# Designing a two-helix binder against the chaperone FliS

A tryptophan close to the C-terminal end of the chain is the most distinctive feature of this site: a broad aromatic face in a groove lined with aliphatic side chains and edged with charge. The target is FliS from Domibacillus, a flagellar export chaperone that holds flagellin subunits before they are exported. The binder is a 68-residue minibinder, two helices joined by a glycine-rich loop.

Nothing here has been measured in a laboratory: the structures are computed, and each effect is called from how a structure prediction model scores the interface.

Target sequence, FliS: MNRKQAREMYVQNAIATASPVEMASLLLQESIKCMKKAKVSMEGSNRFEQNLHLKRAQQCIMEIVPFLNEKTKEGQSVSIVYRRINAMLVEANVKSDLVLIDEAERMVSSLYQAWQDSRKPQ

Starting binder sequence: MSKETKKKIKEKQDELEELLEKLDEVLEKMKKGGGDEDDEEELKDIVDEVIEAIEEYIKLAIKLLFKK

Folding the sequences together gives this model.
């Protein structure tokens, strides 16, 4: 079994048993990977791949939002952060703007780290 | 939850909301055909502040963020 196969099996098992924080962490990690691929595609002027990867990144980010508790101001505030990141990726795709992707990636990476740091108290 | 913890969460929430409003303003300027070096630098600066606020806010508020 190579590393890729072992990682895929681990991810499937983690999703099946994931808490909301663990699921958010997995989705953010995938989103970061997609944003990196989108930047490569954008630098190579590959508009088709740029759009493919940015749409996937947006999907991953927006899949987290339904799990946030929007009955509280705290959940609403974090939901707004995700929606702003999505808007940045939409605009980055329209304008082929590397700066907007870089800044969205920085925000997602911070969220990923915060979720990773918080998993232990669950 | 302690009264001190609730107060700290509220203070960080107010800070985050203000920062997100500033982020909106910069993004709107860039959308309308801005996006020059000054706008990009302003974006980077506001994102720095948002990142710091998010990290502290999530640490404080984690039990309130997700549906049960």
């Amino acid at each position: 079994m190579n590393r890729k196969q072992a990682r895929e099996m681990y991810v499937q098992n983690a999703i099946a048993t994931a808490s909301p924080v663990e699921m958010a962490s997995l989705l953010l990690q995938e989103s970061i990977k997609c944003m990196k691929k989108a930047k490569v595609s954008m630098e190579g002027s590959n508009r088709f791949e740029q759009n493919l990867h940015l749409k996937r990144a947006q999907q991953c980010i927006m899949e987290i939002v339904p799990f946030l508790n929007e009955k509280t101001k705290e959940g609403q505030s974090v939901s707004i952060v995700y929606r702003r990141i999505n808007a940045m990726l939409v605009e980055a795709n329209v304008k082929s703007d590397l700066v907007l992707i870089d800044e969205a990636e920085r925000m997602v990476s911070s969220l990923y780290q915060a979720w990773q740091d918080s998993r232990k108290p669950q | 939850m302690s009264k001190e913890t609730k107060k700290k969460i509220k203070e960080k929430q107010d800070e985050l909301e203000e920062l997100l409003e500033k982020l909106d303003e910069v993004l709107e300027k860039m959308k309308k055909g801005g996006g020059d070096e000054d706008d990009e630098e302003e974006l980077k600066d506001i994102v720095d502040e948002v990142i710091e606020a998010i990290e502290e806010y999530i640490k404080l508020a984690i039990k309130l963020l997700f549906k049960k």

The tryptophan is Trp115. In the starting model, the binder's Ile58, Ile62, Leu65 and Phe66, all near the end of helix 2, pack against it. Phe66 also reaches the target's Pro20, Val21, Ala24 and Phe67. Further along, binder residues Leu20 and Ile54 meet the target's Val81, while Asp24 and Asp48 form salt bridges with the target's Arg84 and Arg106. Every substitution below is in the binder, and each mutant is compared with the incumbent, the best design so far.

## K31R with G35Q

After K31R and G35Q, the binder is predicted to show parity in affinity with the incumbent, which stays in place. Lys31, at the end of helix 1, packs on the target's Glu91 and makes a backbone hydrogen bond to Lys95. Arg31 keeps the packing and adds a salt bridge with Glu91, but the backbone bond is no longer seen. In the loop, Gly35 has no steady contact, whereas Gln35 hydrogen-bonds to the target's Asp97. The gains and the loss may offset each other.

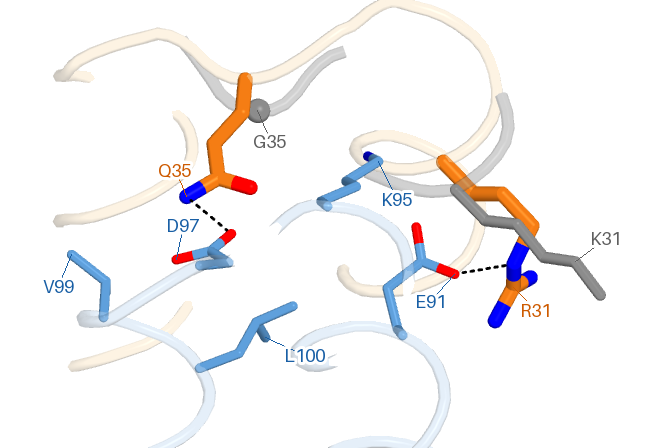
K31R and G35Q beside the target's Glu91, Lys95, Asp97, Val99 and Leu100, with old side chains gray, new ones orange and target residues blue. The close-ups each come from a single predicted structure, whose polar contacts are dashed; the text goes by what most predictions agree on, which may be fewer bonds.

## K31Q with V50T

The K31Q and V50T mutant is probably indistinguishable from the incumbent in predicted affinity, and is not carried forward. Gln31 retains both the packing on the target's Glu91 and the backbone hydrogen bond to Lys95, so the lysine's charge seems dispensable here. Residue 50, in helix 2, only grazes the target's Met107, as valine or as threonine.

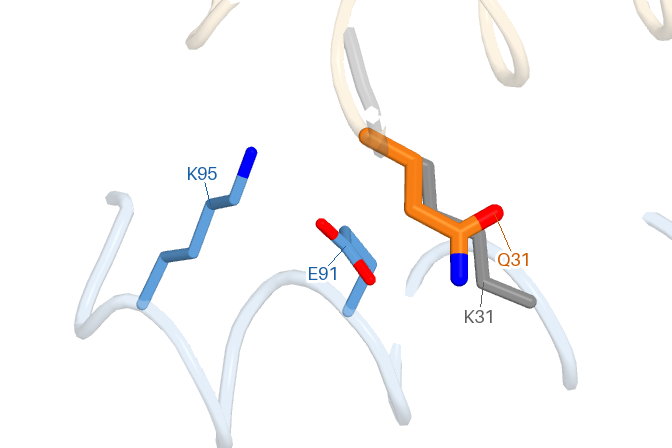
K31Q beside the target's Glu91 and Lys95.

## I62L with L65K

Under I62L and L65K, interaction with the target is predicted to be strongly disfavoured, so the incumbent stays. Leu62 still packs on the target's Trp115 and Ser118 and adds Ala114. Leu65 had packed on Glu74, Val78 and Trp115 and shared a backbone-to-backbone hydrogen bond with Asn69; Lys65 loses all of these and has only slight contact with Phe67, Leu68 and Thr72. A charged side chain probably suits this greasy pocket poorly, though the two substitutions are not separated.

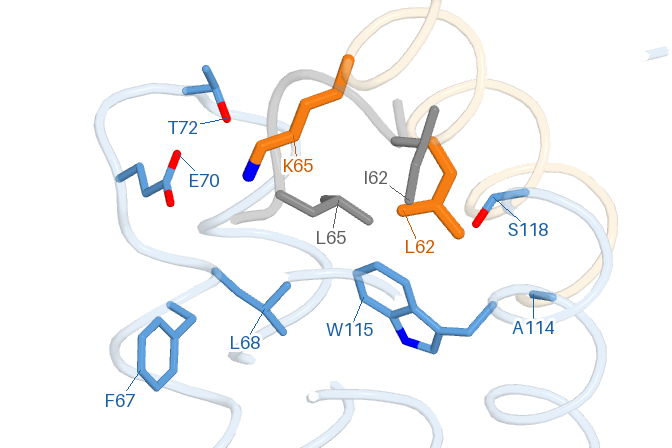
L65K and I62L, with the old binder laid onto the new pose, near the target's Phe67, Leu68, Glu70, Thr72, Ala114, Trp115 and Ser118.

## L20N with G33E

In the L20N and G33E mutant, the binder's predicted hold on the target is essentially unchanged, and the incumbent stays. Leu20, in helix 1, packs on the target's Ile80 and Val81. Asn20 gives up Val81 but gains a side-chain hydrogen bond to the backbone of Ser77 and a backbone hydrogen bond to Arg84. That polar gain may pay for the lost greasy contact. Residue 33, in the loop, has no steady contact either way.

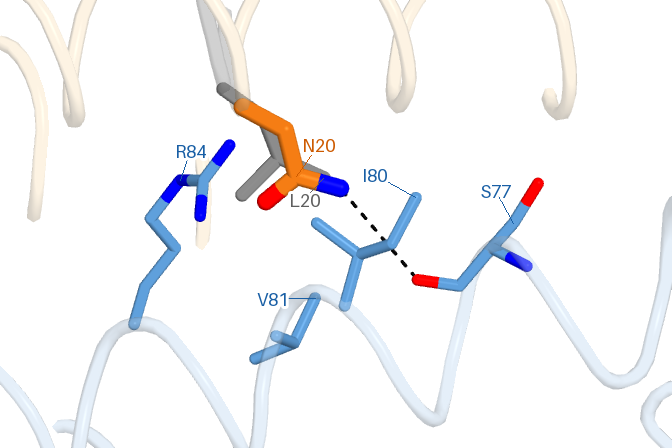
L20N beside the target's Ser77, Ile80, Val81 and Arg84.

## I9T with D48P

After I9T and D48P, the model predicts a large loss in affinity relative to the incumbent, which stays. Ile9, near the start of helix 1, packs on the target's Glu74; the smaller Thr9 scarcely meets it. Asp48, in helix 2, loses its salt bridge with the target's Arg106 when it becomes proline. Proline also disrupts helices, which may be the greater harm, but the pair cannot be untangled.

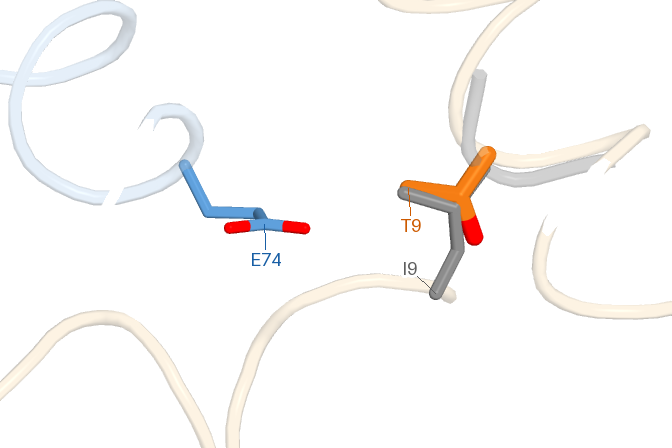
I9T beside the target's Glu74.

## D48Q with I62M

The mutant carrying D48Q and I62M is probably level with the incumbent in predicted affinity, and is set aside. Gln48 replaces the salt bridge to the target's Arg106 with a hydrogen bond, so a full charge does not look essential. Met62 keeps Ile62's packing on Trp115 and Ser118 and extends to Val21.

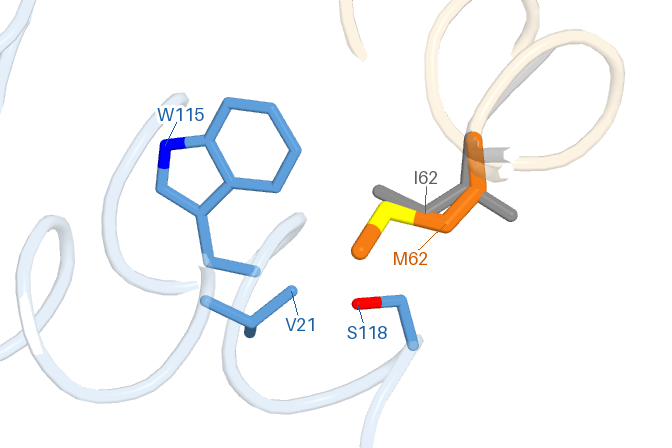
I62M beside the target's Val21, Trp115 and Ser118.

## K31R with L65Y

Under K31R and L65Y, interaction with the target is predicted to be strongly disfavoured, and the incumbent remains. Tyr65 keeps every contact listed for Leu65: the backbone pairing with the target's Asn69 and the packing on Glu74, Val78 and Trp115. Neighbouring contacts from the binder's Glu55, Ala61 and Leu64 do fall away, perhaps because the larger ring needs more room. K31R also cost little beside G35Q, which puts more suspicion on the tyrosine without proving it.

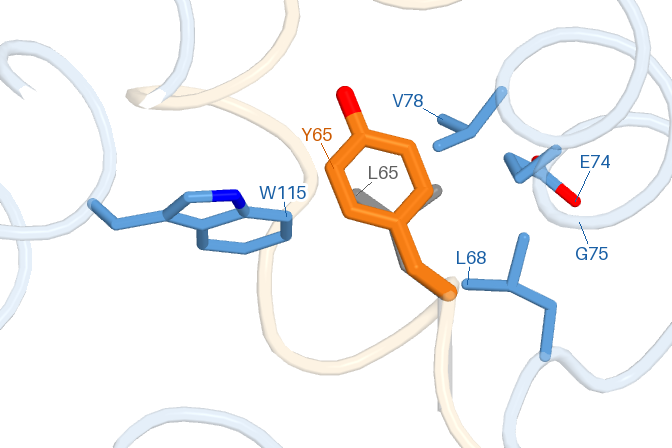
L65Y beside the target's Leu68, Glu74, Gly75, Val78 and Trp115.

## G35Q with L65I

In the G35Q and L65I mutant, the binder's hold on the target is predicted to be stronger, and it becomes the new incumbent. Gln35 again hydrogen-bonds to the target's Asp97. Ile65 makes the same contacts as Leu65, with Asn69, Glu74, Val78 and Trp115. Since G35Q made no visible difference beside K31R, the isoleucine is the likelier contributor, but the contacts themselves do not explain the gain.

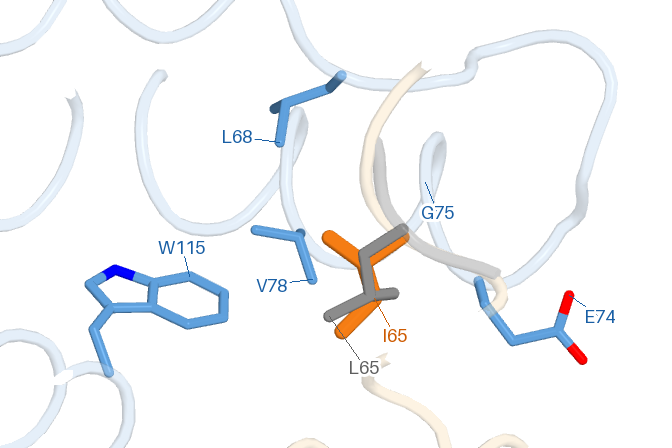
L65I beside the target's Leu68, Glu74, Gly75, Val78 and Trp115.

## K44L with I62W

After K44L and I62W, the binder is predicted to show parity in affinity with the incumbent, which is kept. Lys44, in helix 2, packs on the target's Glu103, and so does Leu44, without the opposite charge. Trp62 stays on Trp115 and Ser118, as Ile62 did. Elsewhere the binder's Glu17 gains a salt bridge with the target's Lys73, while Gln35 loses its bond to Asp97.

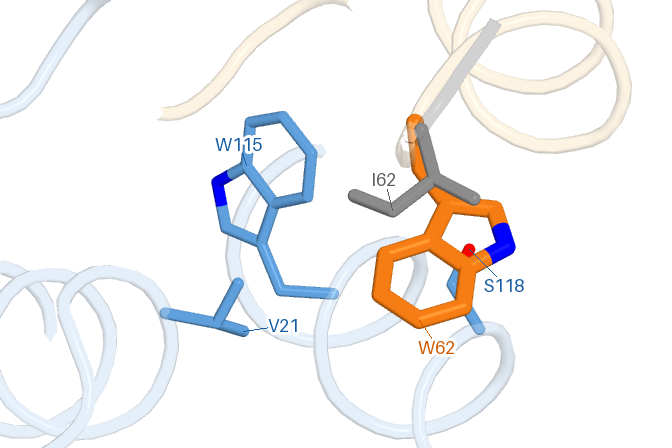
I62W beside the target's Val21, Trp115 and Ser118.

## D39L with I54L

The D39L and I54L mutant probably binds more tightly than the incumbent, by the model's prediction, and replaces it. Residue 39, at the start of helix 2, has no steady target contact as aspartate or leucine. Leu54 packs on the target's Val81 and Leu111 just as Ile54 did, and Gln35's hydrogen bond to Asp97 is lost. The contacts leave the gain unexplained, and credit cannot be divided between the two.

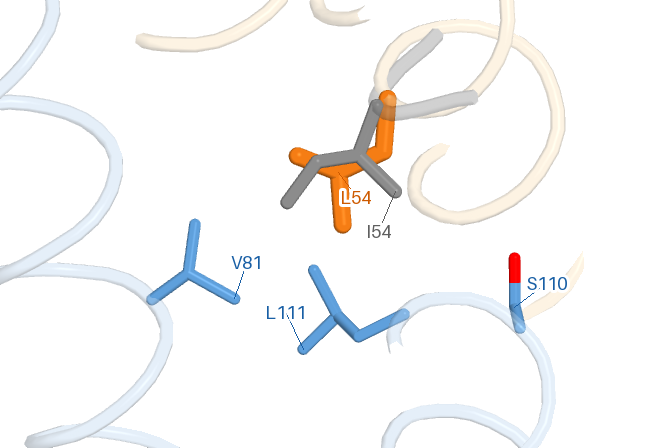
I54L beside the target's Val81, Ser110 and Leu111.

## K44R with I51N

Under K44R and I51N, interaction with the target is predicted to be unaffected, so the incumbent stays. Arg44 keeps its place against the target's Glu103. Ile51, in the middle of helix 2, packs on Arg106, Met107 and Ser110; Asn51 keeps the last two and hydrogen-bonds to the backbone of Arg106. That bond may offset the lost greasy surface.

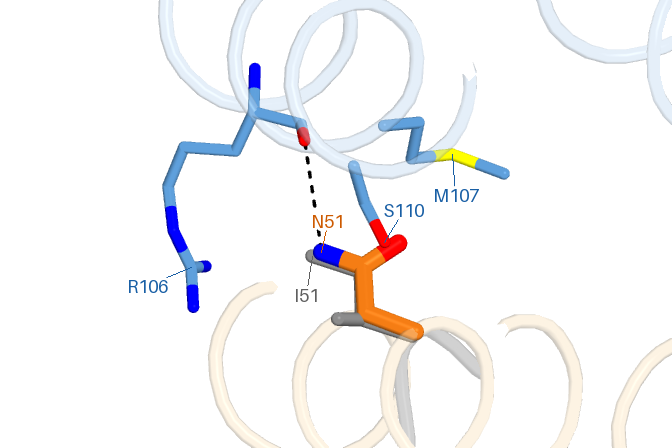
I51N beside the target's Arg106, Met107 and Ser110.

## Q13R with L16M

In the Q13R and L16M mutant, the binder's predicted hold on the target is unchanged, and neither substitution is kept. Both sit in helix 1. Arg13 gains a salt bridge with the target's Glu74 but also lies close to the like-charged Lys73, so the two effects may cancel. Met16 packs on Ser77, where Leu16 had only light contact with Ser77 and Val81.

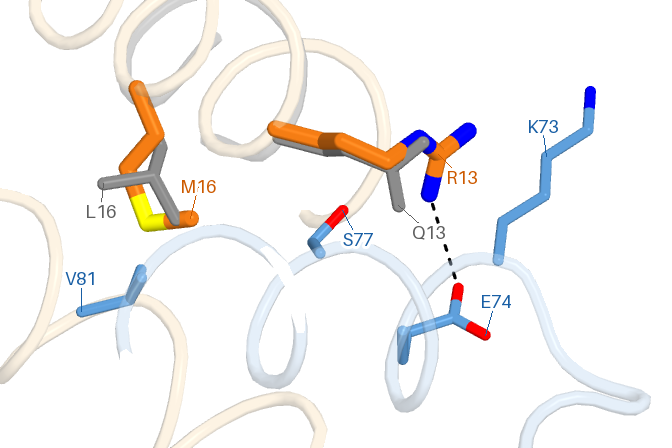
Q13R and L16M beside the target's Lys73, Glu74, Ser77 and Val81.

## L54I with K67M

After L54I and K67M, the model predicts a loss in affinity relative to the incumbent, which stays. Ile54 restores the earlier residue and still packs on the target's Val81 and Leu111. Lys67, beside the chain's end, makes a side-chain hydrogen bond to the backbone of the target's Pro66; Met67 cannot, though its backbone pairing with Phe67 survives. The lost bond is a plausible cause, but the reversal at 54 may contribute.

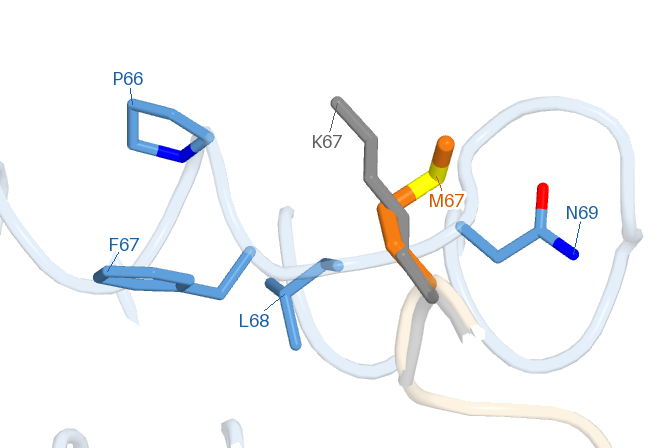
K67M beside the target's Pro66, Phe67, Leu68 and Asn69.

## L43F with V50Y

The mutant with L43F and V50Y is probably much looser than the incumbent, on the model's prediction, and is dropped. Oddly, both new side chains gain contacts: Phe43 adds the target's Met88 and Val99 to Leu100 and Glu103, and Tyr50 packs on Val81 and Met107. Meanwhile the binder's Asp24 no longer packs on Arg84, nor Met30 on Leu100. The added bulk may disturb the fit between the helices and the target.

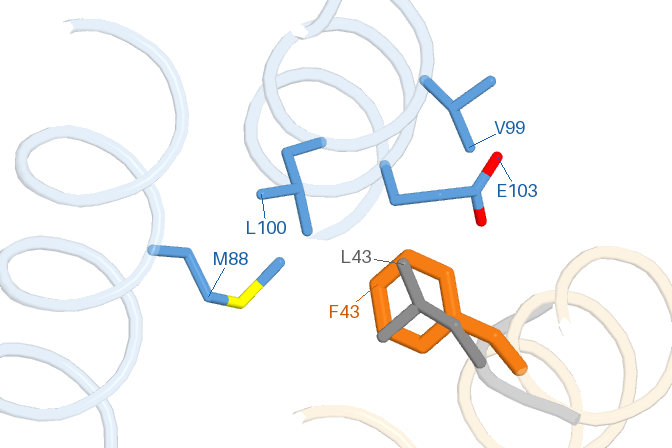
L43F beside the target's Met88, Val99, Leu100 and Glu103.

## I65Y with K67M

Under I65Y and K67M, interaction with the target is predicted to be strongly disfavoured, and the incumbent holds. Tyr65 again keeps the contacts of the residue it replaces, while the binder's Ile9, Ala61 and Leu64 lose theirs with Glu74 or Thr72. Met67 again lacks the side-chain bond to Pro66. Both changes may hurt; this pairing cannot apportion the blame.

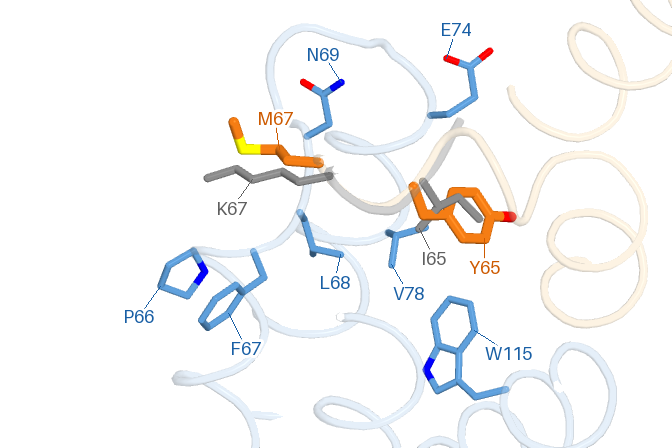
I65Y and K67M beside the target's Pro66, Phe67, Leu68, Asn69, Glu74, Val78 and Trp115.

## Q13Y with E40L

In the Q13Y and E40L mutant, the binder's hold on the target is predicted to be weaker, so the incumbent stays. Tyr13 packs on the target's Ser77. Leu40 keeps Glu40's packing on Val99 and removes a like charge near Asp97, and Gln35 regains its bond to Asp97. On contacts alone this looks favourable, so the loss goes unexplained.

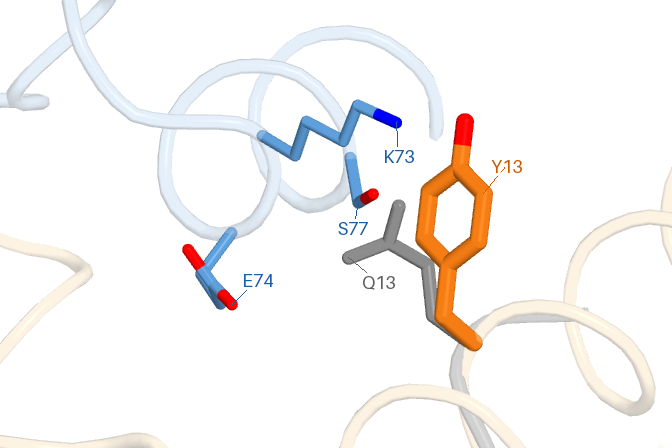
Q13Y beside the target's Lys73, Glu74 and Ser77.

## E17Q with K67R

After E17Q and K67R, the binder is predicted to show parity in affinity with the incumbent, which is retained. Arg67 keeps both the side-chain hydrogen bond to the backbone of the target's Pro66 and the backbone pairing with Phe67, consistent with a basic side chain suiting this spot. Glu17, in helix 1, only brushes Ser77, and Gln17 has no steady contact.

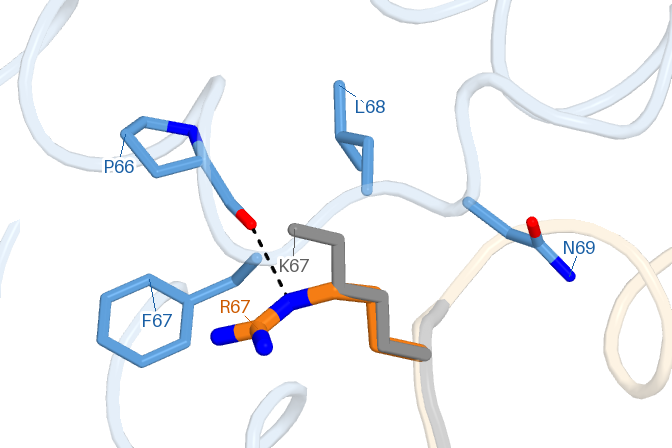
K67R beside the target's Pro66, Phe67, Leu68 and Asn69.

## E17M with I51N

The E17M and I51N mutant is probably indistinguishable from the incumbent in predicted affinity, and is not adopted. Met17 packs on the target's Ser77. Asn51 keeps Met107 and Ser110, this time without a hydrogen bond to Arg106, so that bond does not seem necessary for asparagine to be tolerated.

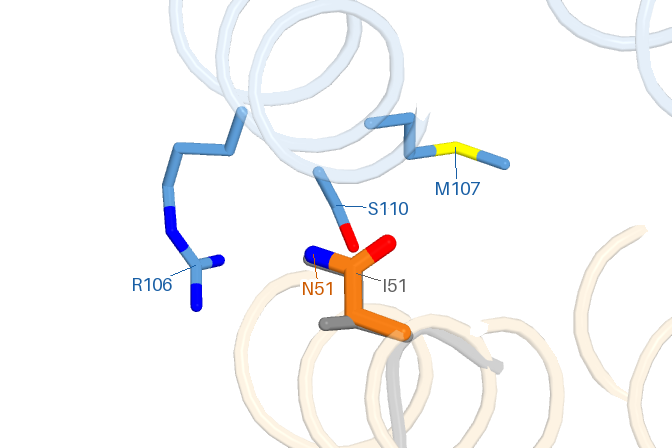
I51N beside the target's Arg106, Met107 and Ser110.

## The final design

The best design overall is the D39L and I54L mutant, which also carries G35Q and L65I. Its predicted improvement over the starting binder is large.

Final binder sequence: MSKETKKKIKEKQDELEELLEKLDEVLEKMKKGGQDEDLEEELKDIVDEVIEALEEYIKLAIKLIFKK

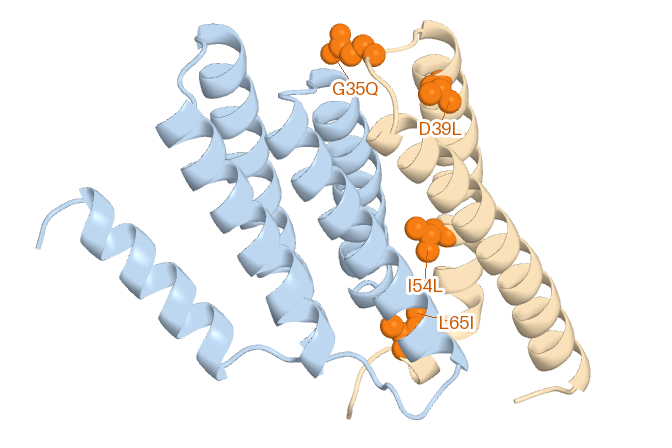
The whole final complex, with the target pale blue, the binder pale orange, and the side chains that differ from the start (G35Q, D39L, I54L and L65I) as orange spheres.

## What this target wants from a binder

The predictions favor a greasy end to helix 2, set against the target's Trp115. Position 65 is the most sensitive: a branched aliphatic side chain suits it, with isoleucine apparently ahead of leucine, while both mutants with tyrosine and the one with lysine fall far behind. Position 62 is more forgiving, since methionine and tryptophan are tolerated there. Position 54 wants an aliphatic residue facing Val81 and Leu111, with leucine perhaps better than isoleucine, though it was never tested alone.

At position 67, a basic side chain that bonds to the backbone of Pro66 looks worth keeping: arginine is tolerated, while both mutants with methionine do worse in company with other changes. Position 48 accepts aspartate or glutamine opposite Arg106, but proline there is best avoided. Positions 31, 44 and 51 tolerate several side chains, so they offer room to adjust other properties.

The predictions also warn against judging by contacts alone. Larger side chains at 43 and 50 gain contacts, yet together they go with a much weaker prediction. Whether any of these designs truly binds FliS remains unknown.